# Designing a minibinder for Transmembrane protein 98, mutation by mutation

The target is Transmembrane protein 98, possibly just one domain of it.

Target sequence: MVLIALAITSGLYGWIGARAARSLRSVADELCSVRPHIESVANAELPRRAVDVDRAISNMAPALRVLLPVLSRSEKHLSTRGLSHTALYSHVSQILKDIMDFNRKRKLRDADWALGHLKTIRDDASALESICRSL

Starting design: RRRDDDDDDEAAERLKELAREALADYREEKRENADEYGLDDDEVDEVTEEAKAAILVRVDRWVEEFGADDLDAAAKLLKFDLWA

A model of the two together, with the target as the first chain:
Amino acid sequence: MVLIALAITSGLYGWIGARAARSLRSVADELCSVRPHIESVANAELPRRAVDVDRAISNMAPALRVLLPVLSRSEKHLSTRGLSHTALYSHVSQILKDIMDFNRKRKLRDADWALGHLKTIRDDASALESICRSL
Amino acid sequence: RRRDDDDDDEAAERLKELAREALADYREEKRENADEYGLDDDEVDEVTEEAKAAILVRVDRWVEEFGADDLDAAAKLLKFDLWA
């Protein structure tokens, strides 16, 4: 329902709108097929102390590895269909970027940076999970 | 017998190209920031060769797992594992 409403609000062209709605639904279905992993990231307990950051990373990494291919396929699917302006694309693109930036830079940055970035990824996952809840 | 043998071979070559590109970025990052990583030039080459070996072992698995249609996804997972 929410996906159809999003497609309707972004464009009211008959056959174009129907195709856009199918693409948005297909992406949402694939994302929500890995909902337990999205929830794992969104509900991750993050430490106050730097000494515990490595454990938090280790606990979150398996879910992130499951999410990455799904997020990448979703981003490509929406982009190739001209749907880069949608809220769904923005959420998918944002979390994907934050995961890849975290992974590339975490060894060069201190624990405070890592903790802040894990909080950002958690917030991104919460936004993504809310899409699955509204289905 | 796989129905996509020709596509799988092309996909494996494309993923190897993406892996080489990622390894070049990896080496450049390690070299530019060698002091922060605690590496000298020989150690940069050594860790890059270790990363290369690890990635090449995974390429065939990822082609089987993701297929030709999901190479961008496989490349992101490759980068995730490389930098982890």
């Amino acid at each position: 329902m929410v996906l159809i409403a999003l497609a309707i609000t972004s464009g009211l062209y008959g056959w174009i709108g129907a195709r856009a709605a199918r693409s948005l639904r297909s992406v949402a279905d694939e994302l929500c097929s890995v909902r337990p992993h999205i929830e794992s990231v969104a509900n991750a307990e993050l430490p106050r102390r730097a000494v515990d950051v490595d454990r938090a990373i280790s606990n979150m990494a398996p879910a992130l590895r499951v999410l990455l291919p799904v997020l990448s396929r979703s981003e490509k699917h929406l982009s190739t269909r001209g749907l880069s302006h949608t809220a769904l694309y923005s959420h998918v693109s944002q979390i994907l970027k934050d995961i890849m930036d975290f992974n590339r830079k975490r060894k060069l940055r201190d624990a405070d940076w890592a903790l802040g970035h894990l909080k950002t990824i958690r917030d991104d996952a919460s936004a993504l999970e809310s899409i699955c809840r509204s289905l | 017998r796989r129905r996509d043998d020709d596509d799988d071979d092309e996909a494996a070559e494309r993923l190897k190209e993406l892996a080489r590109e990622a390894l070049a970025d990896y080496r450049e990052e390690k070299r530019e920031n060698a002091d922060e990583y605690g590496l000298d030039d020989d150690e940069v080459d050594e860790v890059t060769e270790e990363a290369k070996a690890a990635i090449l072992v995974r390429v065939d698995r990822w082609v089987e797992e993701f297929g030709a249609d999901d190479l961008d996804a496989a490349a992101k997972l490759l980068k995730f594992d490389l930098w982890a």

Every structure and every effect on binding described here comes from a prediction model, not from a laboratory test.

## Lys76 to Ala, Asp81 to Phe, Trp83 to Leu

Problem: All three positions lie on the binder's third helix. Lys76 packs against the target's Ser72 and Leu96, Asp81 forms a salt bridge with its Arg65, and Trp83 rests on its Asn103 and Arg104. Can smaller or more greasy side chains do these jobs?

Solution: This design is a poorer predicted binder than the starting design, which remains the parent. The model no longer places the complex reliably, so no new contacts can be read. A likely factor is that Phe81 cannot pair with the positive charge of Arg65, but the three mutations were made together and their shares cannot be separated.

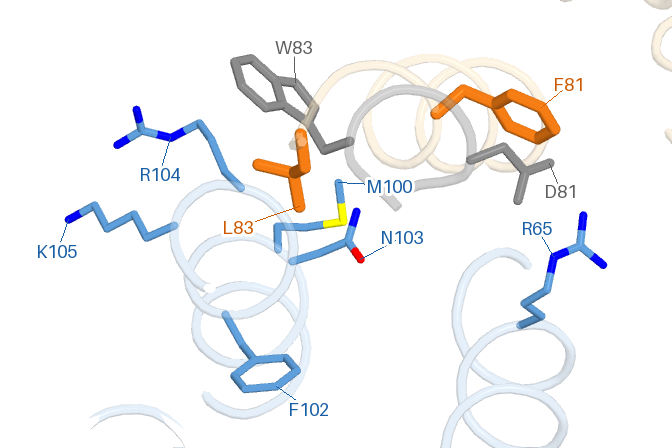
Trp83 to Leu and Asp81 to Phe, laid onto the parent's pose near the target's Arg65, Asn103 and Arg104, with the old side chains gray, the new ones orange and the target's residues blue. Only one of the repeated predictions is pictured each time, with dashes for its possible hydrogen bonds; the discussion ignores those that don't recur across predictions.

## Phe80 to Trp

Problem: Phe80, on the third helix, sits among the target's Leu64, Arg65, Leu68, Ile99 and Asn103, and its backbone hydrogen-bonds to Asn103. Is there room here for a larger aromatic ring?

Solution: The mutation is predicted to be beneficial, and the design becomes the new parent. Trp80 keeps every contact of Phe80, including the backbone hydrogen bond, and adds the target's Ala61. The probable reason is size: a bigger nonpolar surface covers more of a mostly greasy pocket.

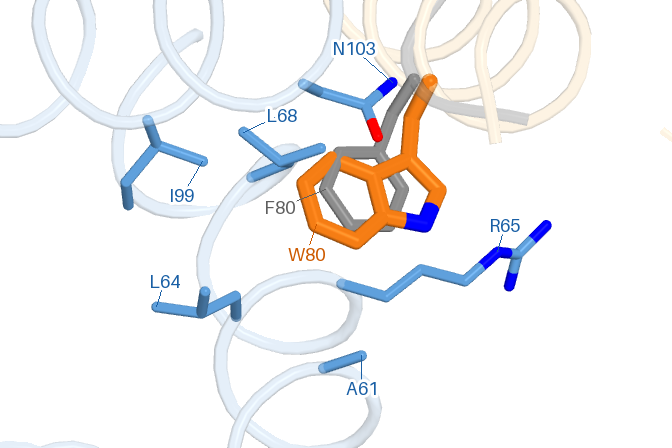
Phe80 to Trp, among the target's Ala61, Leu64, Arg65, Leu68, Ile99 and Asn103.

## Trp62 to Tyr, Lys79 to Asp

Problem: Trp62, on the second helix, only grazes the target's Arg65. Lys79, on the third, packs against Met100, with the target's Arg104 close by. What happens when one residue gains a hydroxyl and the other reverses its charge?

Solution: Predicted binding is stronger, and this double mutant is the next parent. Tyr62 now hydrogen-bonds to Arg65, while Asp79 keeps Met100 and adds a salt bridge with Arg104. Leu77 gives up its contacts with the target's Leu68 and Pro69. Replacing a positive charge with a negative one beside an arginine plausibly helps, though the pair was tested only together.

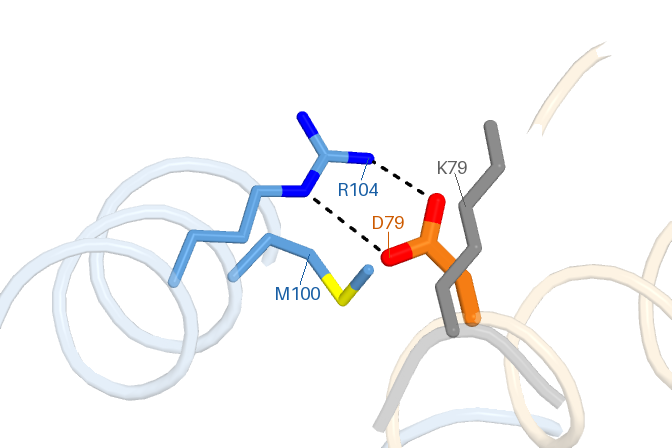
Lys79 to Asp, beside the target's Met100 and Arg104.

## Asp81 to Arg

Problem: Asp81 holds its salt bridge with the target's Arg65. What if the binder offers a positive charge there instead?

Solution: The change is predicted to destabilize the complex severely, so the parent stays. The model gives no dependable pose for the variant. With only one mutation, the effect belongs to this position, and the natural inference is charge: an attractive partner for Arg65 has been swapped for a repulsive one.

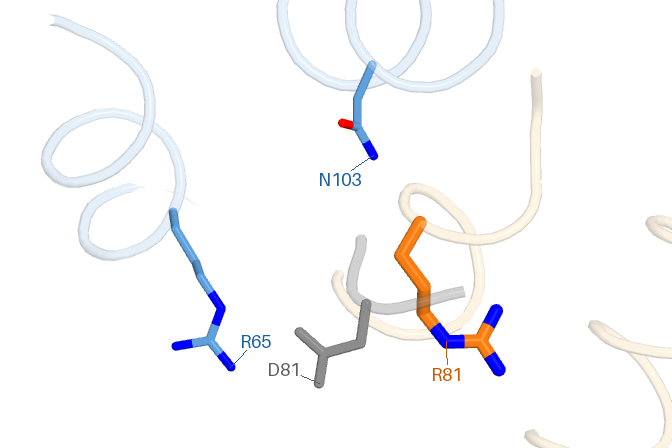
Asp81 to Arg, laid onto the parent's pose near the target's Arg65 and Asn103.

## Glu36 to Asp, Asp79 to Leu, Trp80 to Phe

Problem: Glu36, on the first helix, lies at the margin of the target's Leu108. Asp79 touches Met100 and bridges to Arg104, and Trp80 fills the pocket from Ala61 to Asn103. Can the third helix manage with a greasy residue at 79 and the smaller ring at 80?

Solution: This is a much poorer predicted binder, and the parent is kept. Leu79 still packs on Met100 but has no salt bridge. Phe80 loses Ile99 and Asn103, including the backbone hydrogen bond. The binder also shifts, and Asn33 and Tyr37 come away from Leu108. Lost charge pairing and lost aromatic surface may both contribute, but the set doesn't say which matters more.

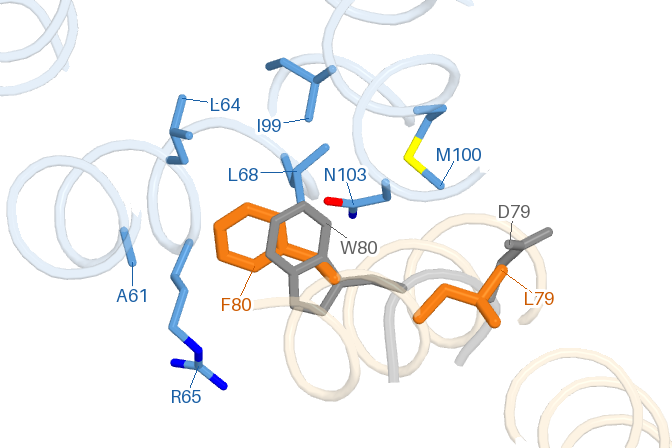
Trp80 to Phe and Asp79 to Leu, near the target's Leu64, Leu68, Ile99, Met100 and Asn103.

## Lys52 to Glu, Asp72 to Glu, Ala84 to Ser

Problem: Lys52, on the second helix, makes no lasting contact with the target. Asp72, on the third, forms a salt bridge with the target's Lys76, and Ala84, in the final loop, hydrogen-bonds to Lys107 through its backbone. Do extra acid, a longer acid and a hydroxyl add anything?

Solution: The combination is predicted to be neutral, and the parent does not change. Ser84 gains a hydrogen bond to the target's Asn103 and keeps the one to Lys107, and the binder's Asp25 now pairs with Arg104. Glu72, however, only packs on Lys76 without the salt bridge. Gains and losses may roughly cancel.

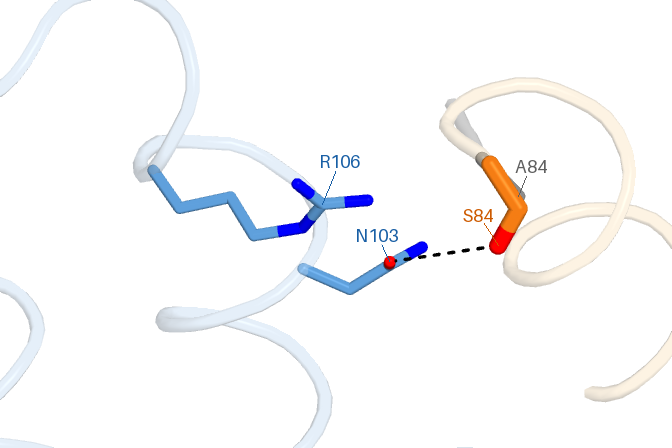
Ala84 to Ser, near the target's Asn103 and Arg106.

## Asp81 to Trp, Trp83 to Gln

Problem: Asp81 still pairs with the target's Arg65. Trp83 lies on Asn103 and Arg104, and its backbone hydrogen-bonds to Lys107. Could the aromatic group move from 83 to 81, leaving a polar residue behind?

Solution: Predicted binding is far weaker, and the parent stands. No trustworthy pose emerges, so the new contacts are unknown. One plausible cause is that Trp81, though large, carries no negative charge for Arg65. The loss of Trp83 may add to the damage, but this design cannot divide the blame.

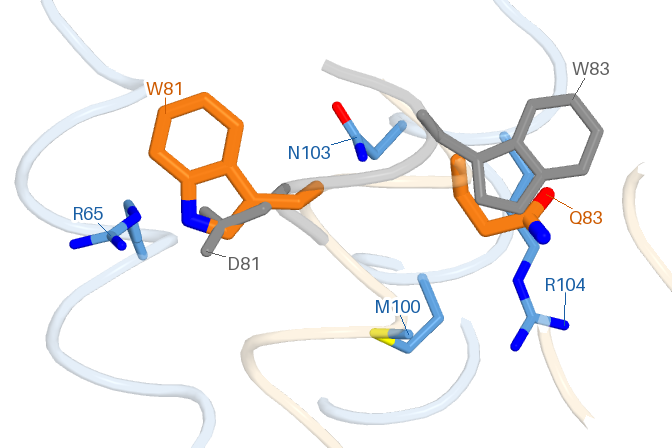
Trp83 to Gln and Asp81 to Trp, laid onto the parent's pose near the target's Arg65, Asn103 and Arg104.

## Glu29 to Asp, Phe66 to Leu, Ala84 to Ser

Problem: Glu29, on the first helix, sits at the fringe of the target's Leu108. Phe66, on the second, packs on Pro69, and Ala84 makes its backbone hydrogen bond to Lys107. Does the serine fare differently in the company of a shorter acid and a smaller greasy residue?

Solution: This design is a better predicted binder and becomes the parent. Leu66 still covers Pro69, Ser84 hydrogen-bonds to both Asn103 and Lys107, and Asp25 bridges to Arg104. Leu77 regains Leu68 and Pro69, while Tyr62 loses its hydrogen bond to Arg65. The serine and the Asp25 bridge also appeared in the earlier neutral design, so they are unlikely to be the whole explanation.

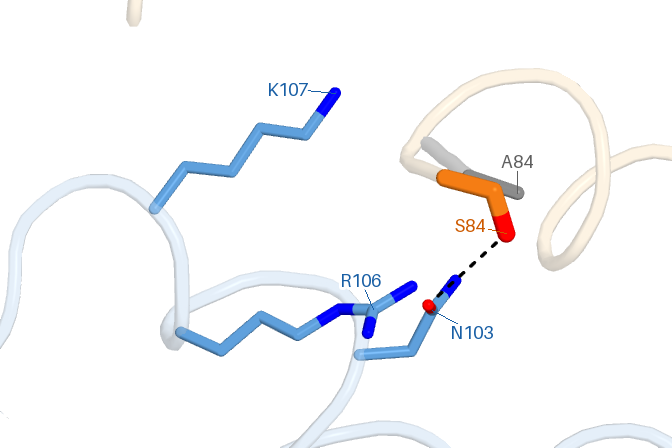
Ala84 to Ser, near the target's Asn103, Arg106 and Lys107.

## Asp25 to Glu, Ala73 to Ile, Asp81 to Tyr

Problem: Asp25, on the first helix, contacts and pairs with the target's Arg104. Ala73 packs on Pro69, and Asp81 bridges to Arg65. Can bulk at 73 and an aromatic at 81 improve on this?

Solution: The trio is predicted to be strongly deleterious, and the parent is retained. Glu25 keeps its salt bridge, and Ile73 reaches Ser72 and Arg73 as well as Pro69. But Tyr81 has no stable contact with the target, Leu66 leaves Pro69, and Trp80 leaves Ala61. The lost charge pair at 81 is a likely contributor, and the bulk of Ile73 may disturb its neighbors.

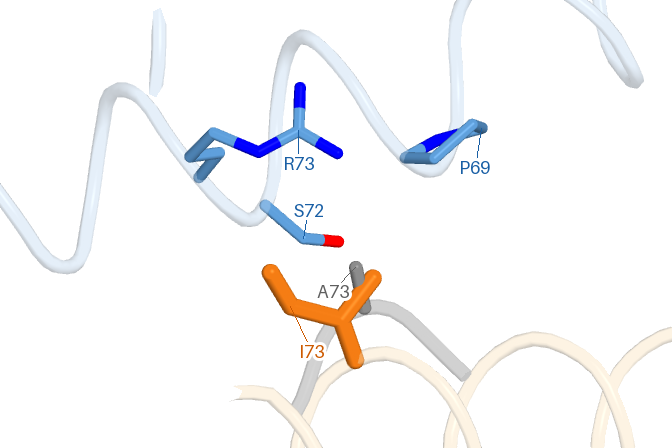
Ala73 to Ile, against the target's Pro69, Ser72 and Arg73.

## Arg31 to Phe

Problem: Arg31 is on the first helix and has no steady contact with the target. Does an exposed aromatic find something to hold?

Solution: The mutation is predicted to be neutral, and the parent carries on unchanged. Phe31 does not touch the target either, which fits the lack of effect: a new side chain out of reach has little to offer the interface.

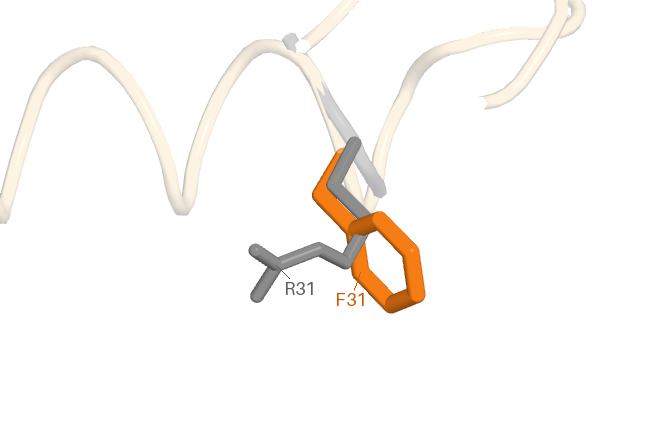
Arg31 to Phe, with no target residue close enough to be drawn.

## Asp42 to Glu

Problem: Asp42, on the second helix, is also clear of the target. Does a slightly longer acid matter?

Solution: Predicted binding is about the same, so the parent remains. Glu42 makes no steady contact, and the charge is unchanged. A conservative swap away from the interface would be expected to do little.

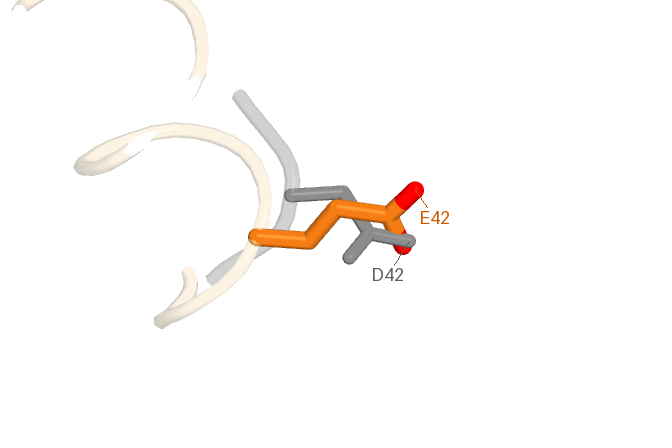
Asp42 to Glu, with no target residue close enough to be drawn.

## Asp29 to Glu, Glu65 to Asp

Problem: Asp29 lies at the edge of the target's Leu108, and Glu65, on the second helix, has no steady contact. Both keep their negative charge here. Is the length of the acid important?

Solution: The pair makes a poorer predicted binder, and the parent holds its place. Glu29 remains at the fringe of Leu108 and Asp65 touches nothing, but Asp25 loses its salt bridge with Arg104. That loss may explain the result, though which mutation causes it is unclear.

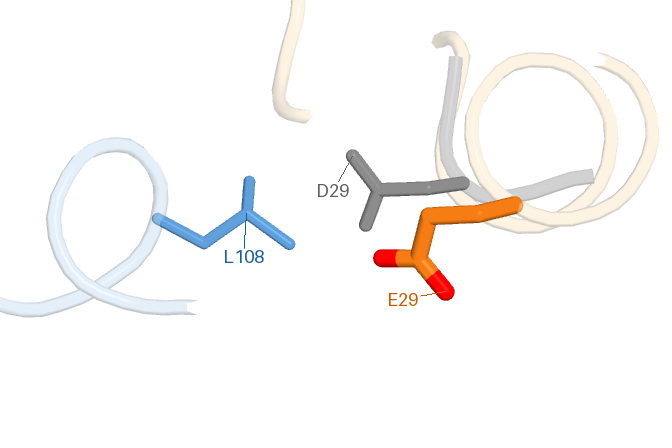
Asp29 to Glu, near the target's Leu108.

## Val57 to Ala, Asp60 to Arg, Leu71 to Val

Problem: Val57 and Asp60 are on the second helix and Leu71 is on the third. None has a steady contact with the target. Can changes behind the interface alter binding?

Solution: They are predicted to stabilize the complex, and this design is the new parent. None of the new residues contacts the target, so the interface offers no explanation. An effect on the binder's own fold is possible but not shown, and the three cannot be ranked.

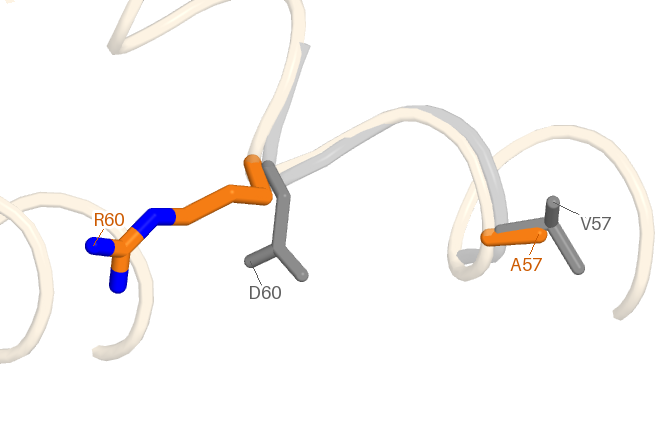
Val57 to Ala and Asp60 to Arg, with no target residue close enough to be drawn.

## Asp29 to Val

Problem: Asp29 again, this time on its own. Would a greasy residue suit the nearby Leu108 better than an acid?

Solution: The single mutation is predicted to be deleterious, and the parent stays. Val29 makes no steady contact with the target, so the hoped-for greasy match does not form. Losing a negative charge near a basic surface may also count against it.

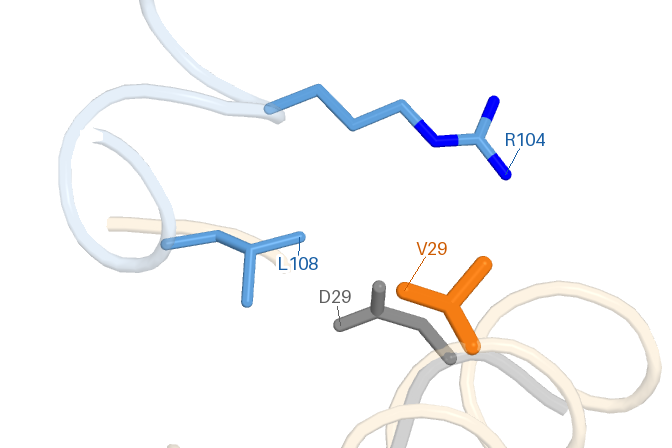
Asp29 to Val, near the target's Arg104 and Leu108.

## Asp25 to Gly, Arg58 to Met, Asp81 to Gly

Problem: Asp25 pairs with the target's Arg104 and Asp81 with its Arg65. Arg58, on the second helix, sits uncomfortably near Arg65, like charge beside like. Does removing that clash make up for giving up two acids?

Solution: This is a far poorer predicted binder, and the parent survives. The complex has no reliable pose. Glycine has no side chain with which to form a salt bridge, so losing both pairs is the likeliest cause. Whether Met58 helps or hurts by itself remains unknown.

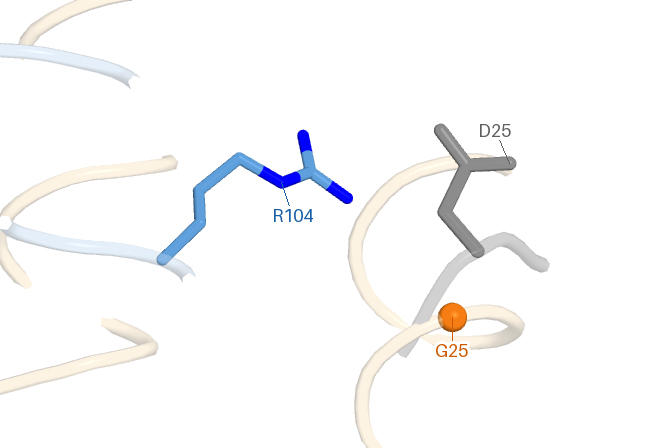
Asp25 to Gly, near the target's Arg104.

## Asp29 to Tyr

Problem: If valine is too short to reach Leu108 from position 29, can a large aromatic do it?

Solution: Tyr29 does pack on Leu108, yet the complex is predicted to be much less stable, and the parent is kept. The gained contact does not explain the loss. Perhaps the bulk or the missing charge carries a cost that the contact cannot repay.

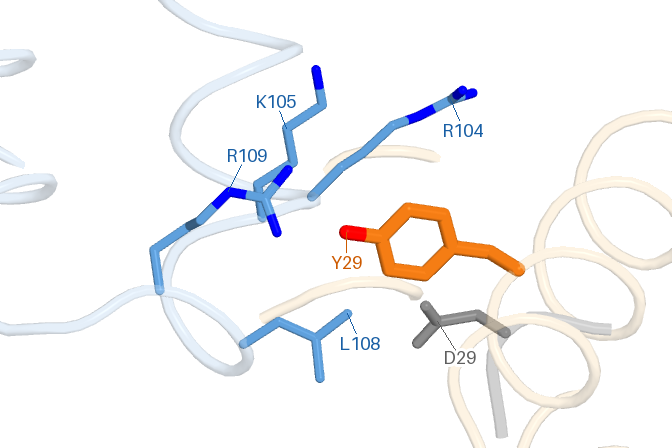
Asp29 to Tyr, near the target's Arg104, Lys105, Leu108 and Arg109.

## Ala73 to Gly, Leu77 to Lys, Asp79 to Ala

Problem: Ala73 packs on Pro69. Leu77 covers Arg65, Leu68 and Pro69, and Asp79 touches Met100 and bridges to Arg104. Can the middle of the third helix lose this mix of grease and acid?

Solution: Predicted binding is drastically weaker, and the parent is not replaced. No dependable pose remains. Lys77 puts a positive charge where a greasy residue faced Arg65, and Ala79 cannot form a salt bridge, so both are plausible causes, though neither is isolated.

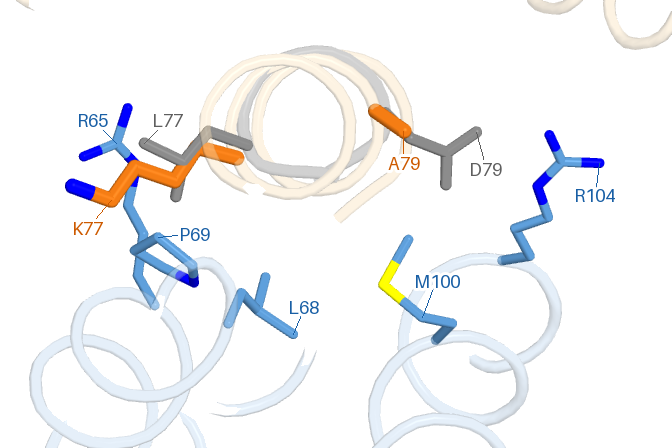
Leu77 to Lys and Asp79 to Ala, laid onto the parent's pose near the target's Arg65, Leu68, Met100 and Arg104.

## The final design

The overall best is the parent that carries Val57 to Ala, Asp60 to Arg and Leu71 to Val on top of the earlier gains. It is a far better predicted binder than the starting design.

Final design: RRRDDDDDDEAAERLKELAREALADYREDKRENADEYGLDDDEVDEVTEEAKAAILARVRRYVEELGADDVDAAAKLLDWDLWS

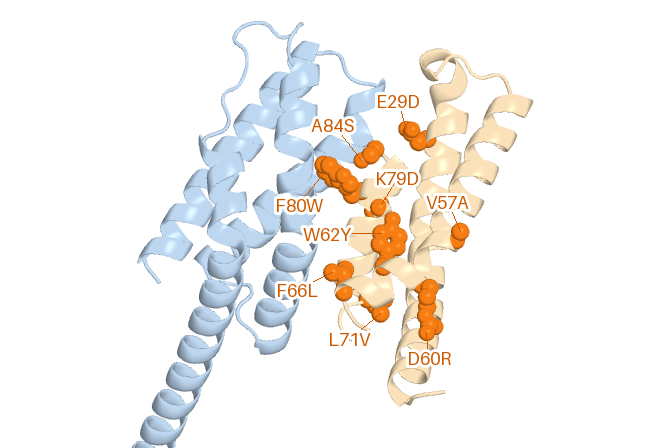
The whole final complex, with the target pale blue, the binder pale orange and the side chains that differ from the start as orange spheres.

## What this target wants from a binder

The predictions favor a third helix that combines greasy and acidic side chains. At position 80, a large aromatic fills the pocket between the target's Ala61 and Asn103, and Trp is favored over Phe. Leu77 and Leu66 cover the greasy patch around Leu68 and Pro69, and a small Ala73 fits beside them.

The target's basic residues call for acids. Asp81 facing Arg65 is the clearest case: Arg fails there alone, and Phe, Trp, Tyr and Gly all appear in poorer designs, though always with other mutations. Asp79 and Asp25 facing Arg104, and Asp72 facing Lys76, follow the same logic with less isolated evidence. Trp83 is worth keeping, since both designs that replace it do worse, again in company.

On the first helix, Asp29 is favored over Val and Tyr, and probably over Glu, for reasons the contacts leave open. Asn33 and Tyr37 cover Leu108 but were never varied. Ser84 adds a hydrogen bond to Asn103 of uncertain value.

The main things to avoid are positive charge facing Arg65 and the loss of acids that pair with arginine. Changes out of the target's reach are often neutral, but the gain from positions 57, 60 and 71 shows that they can still matter to the prediction.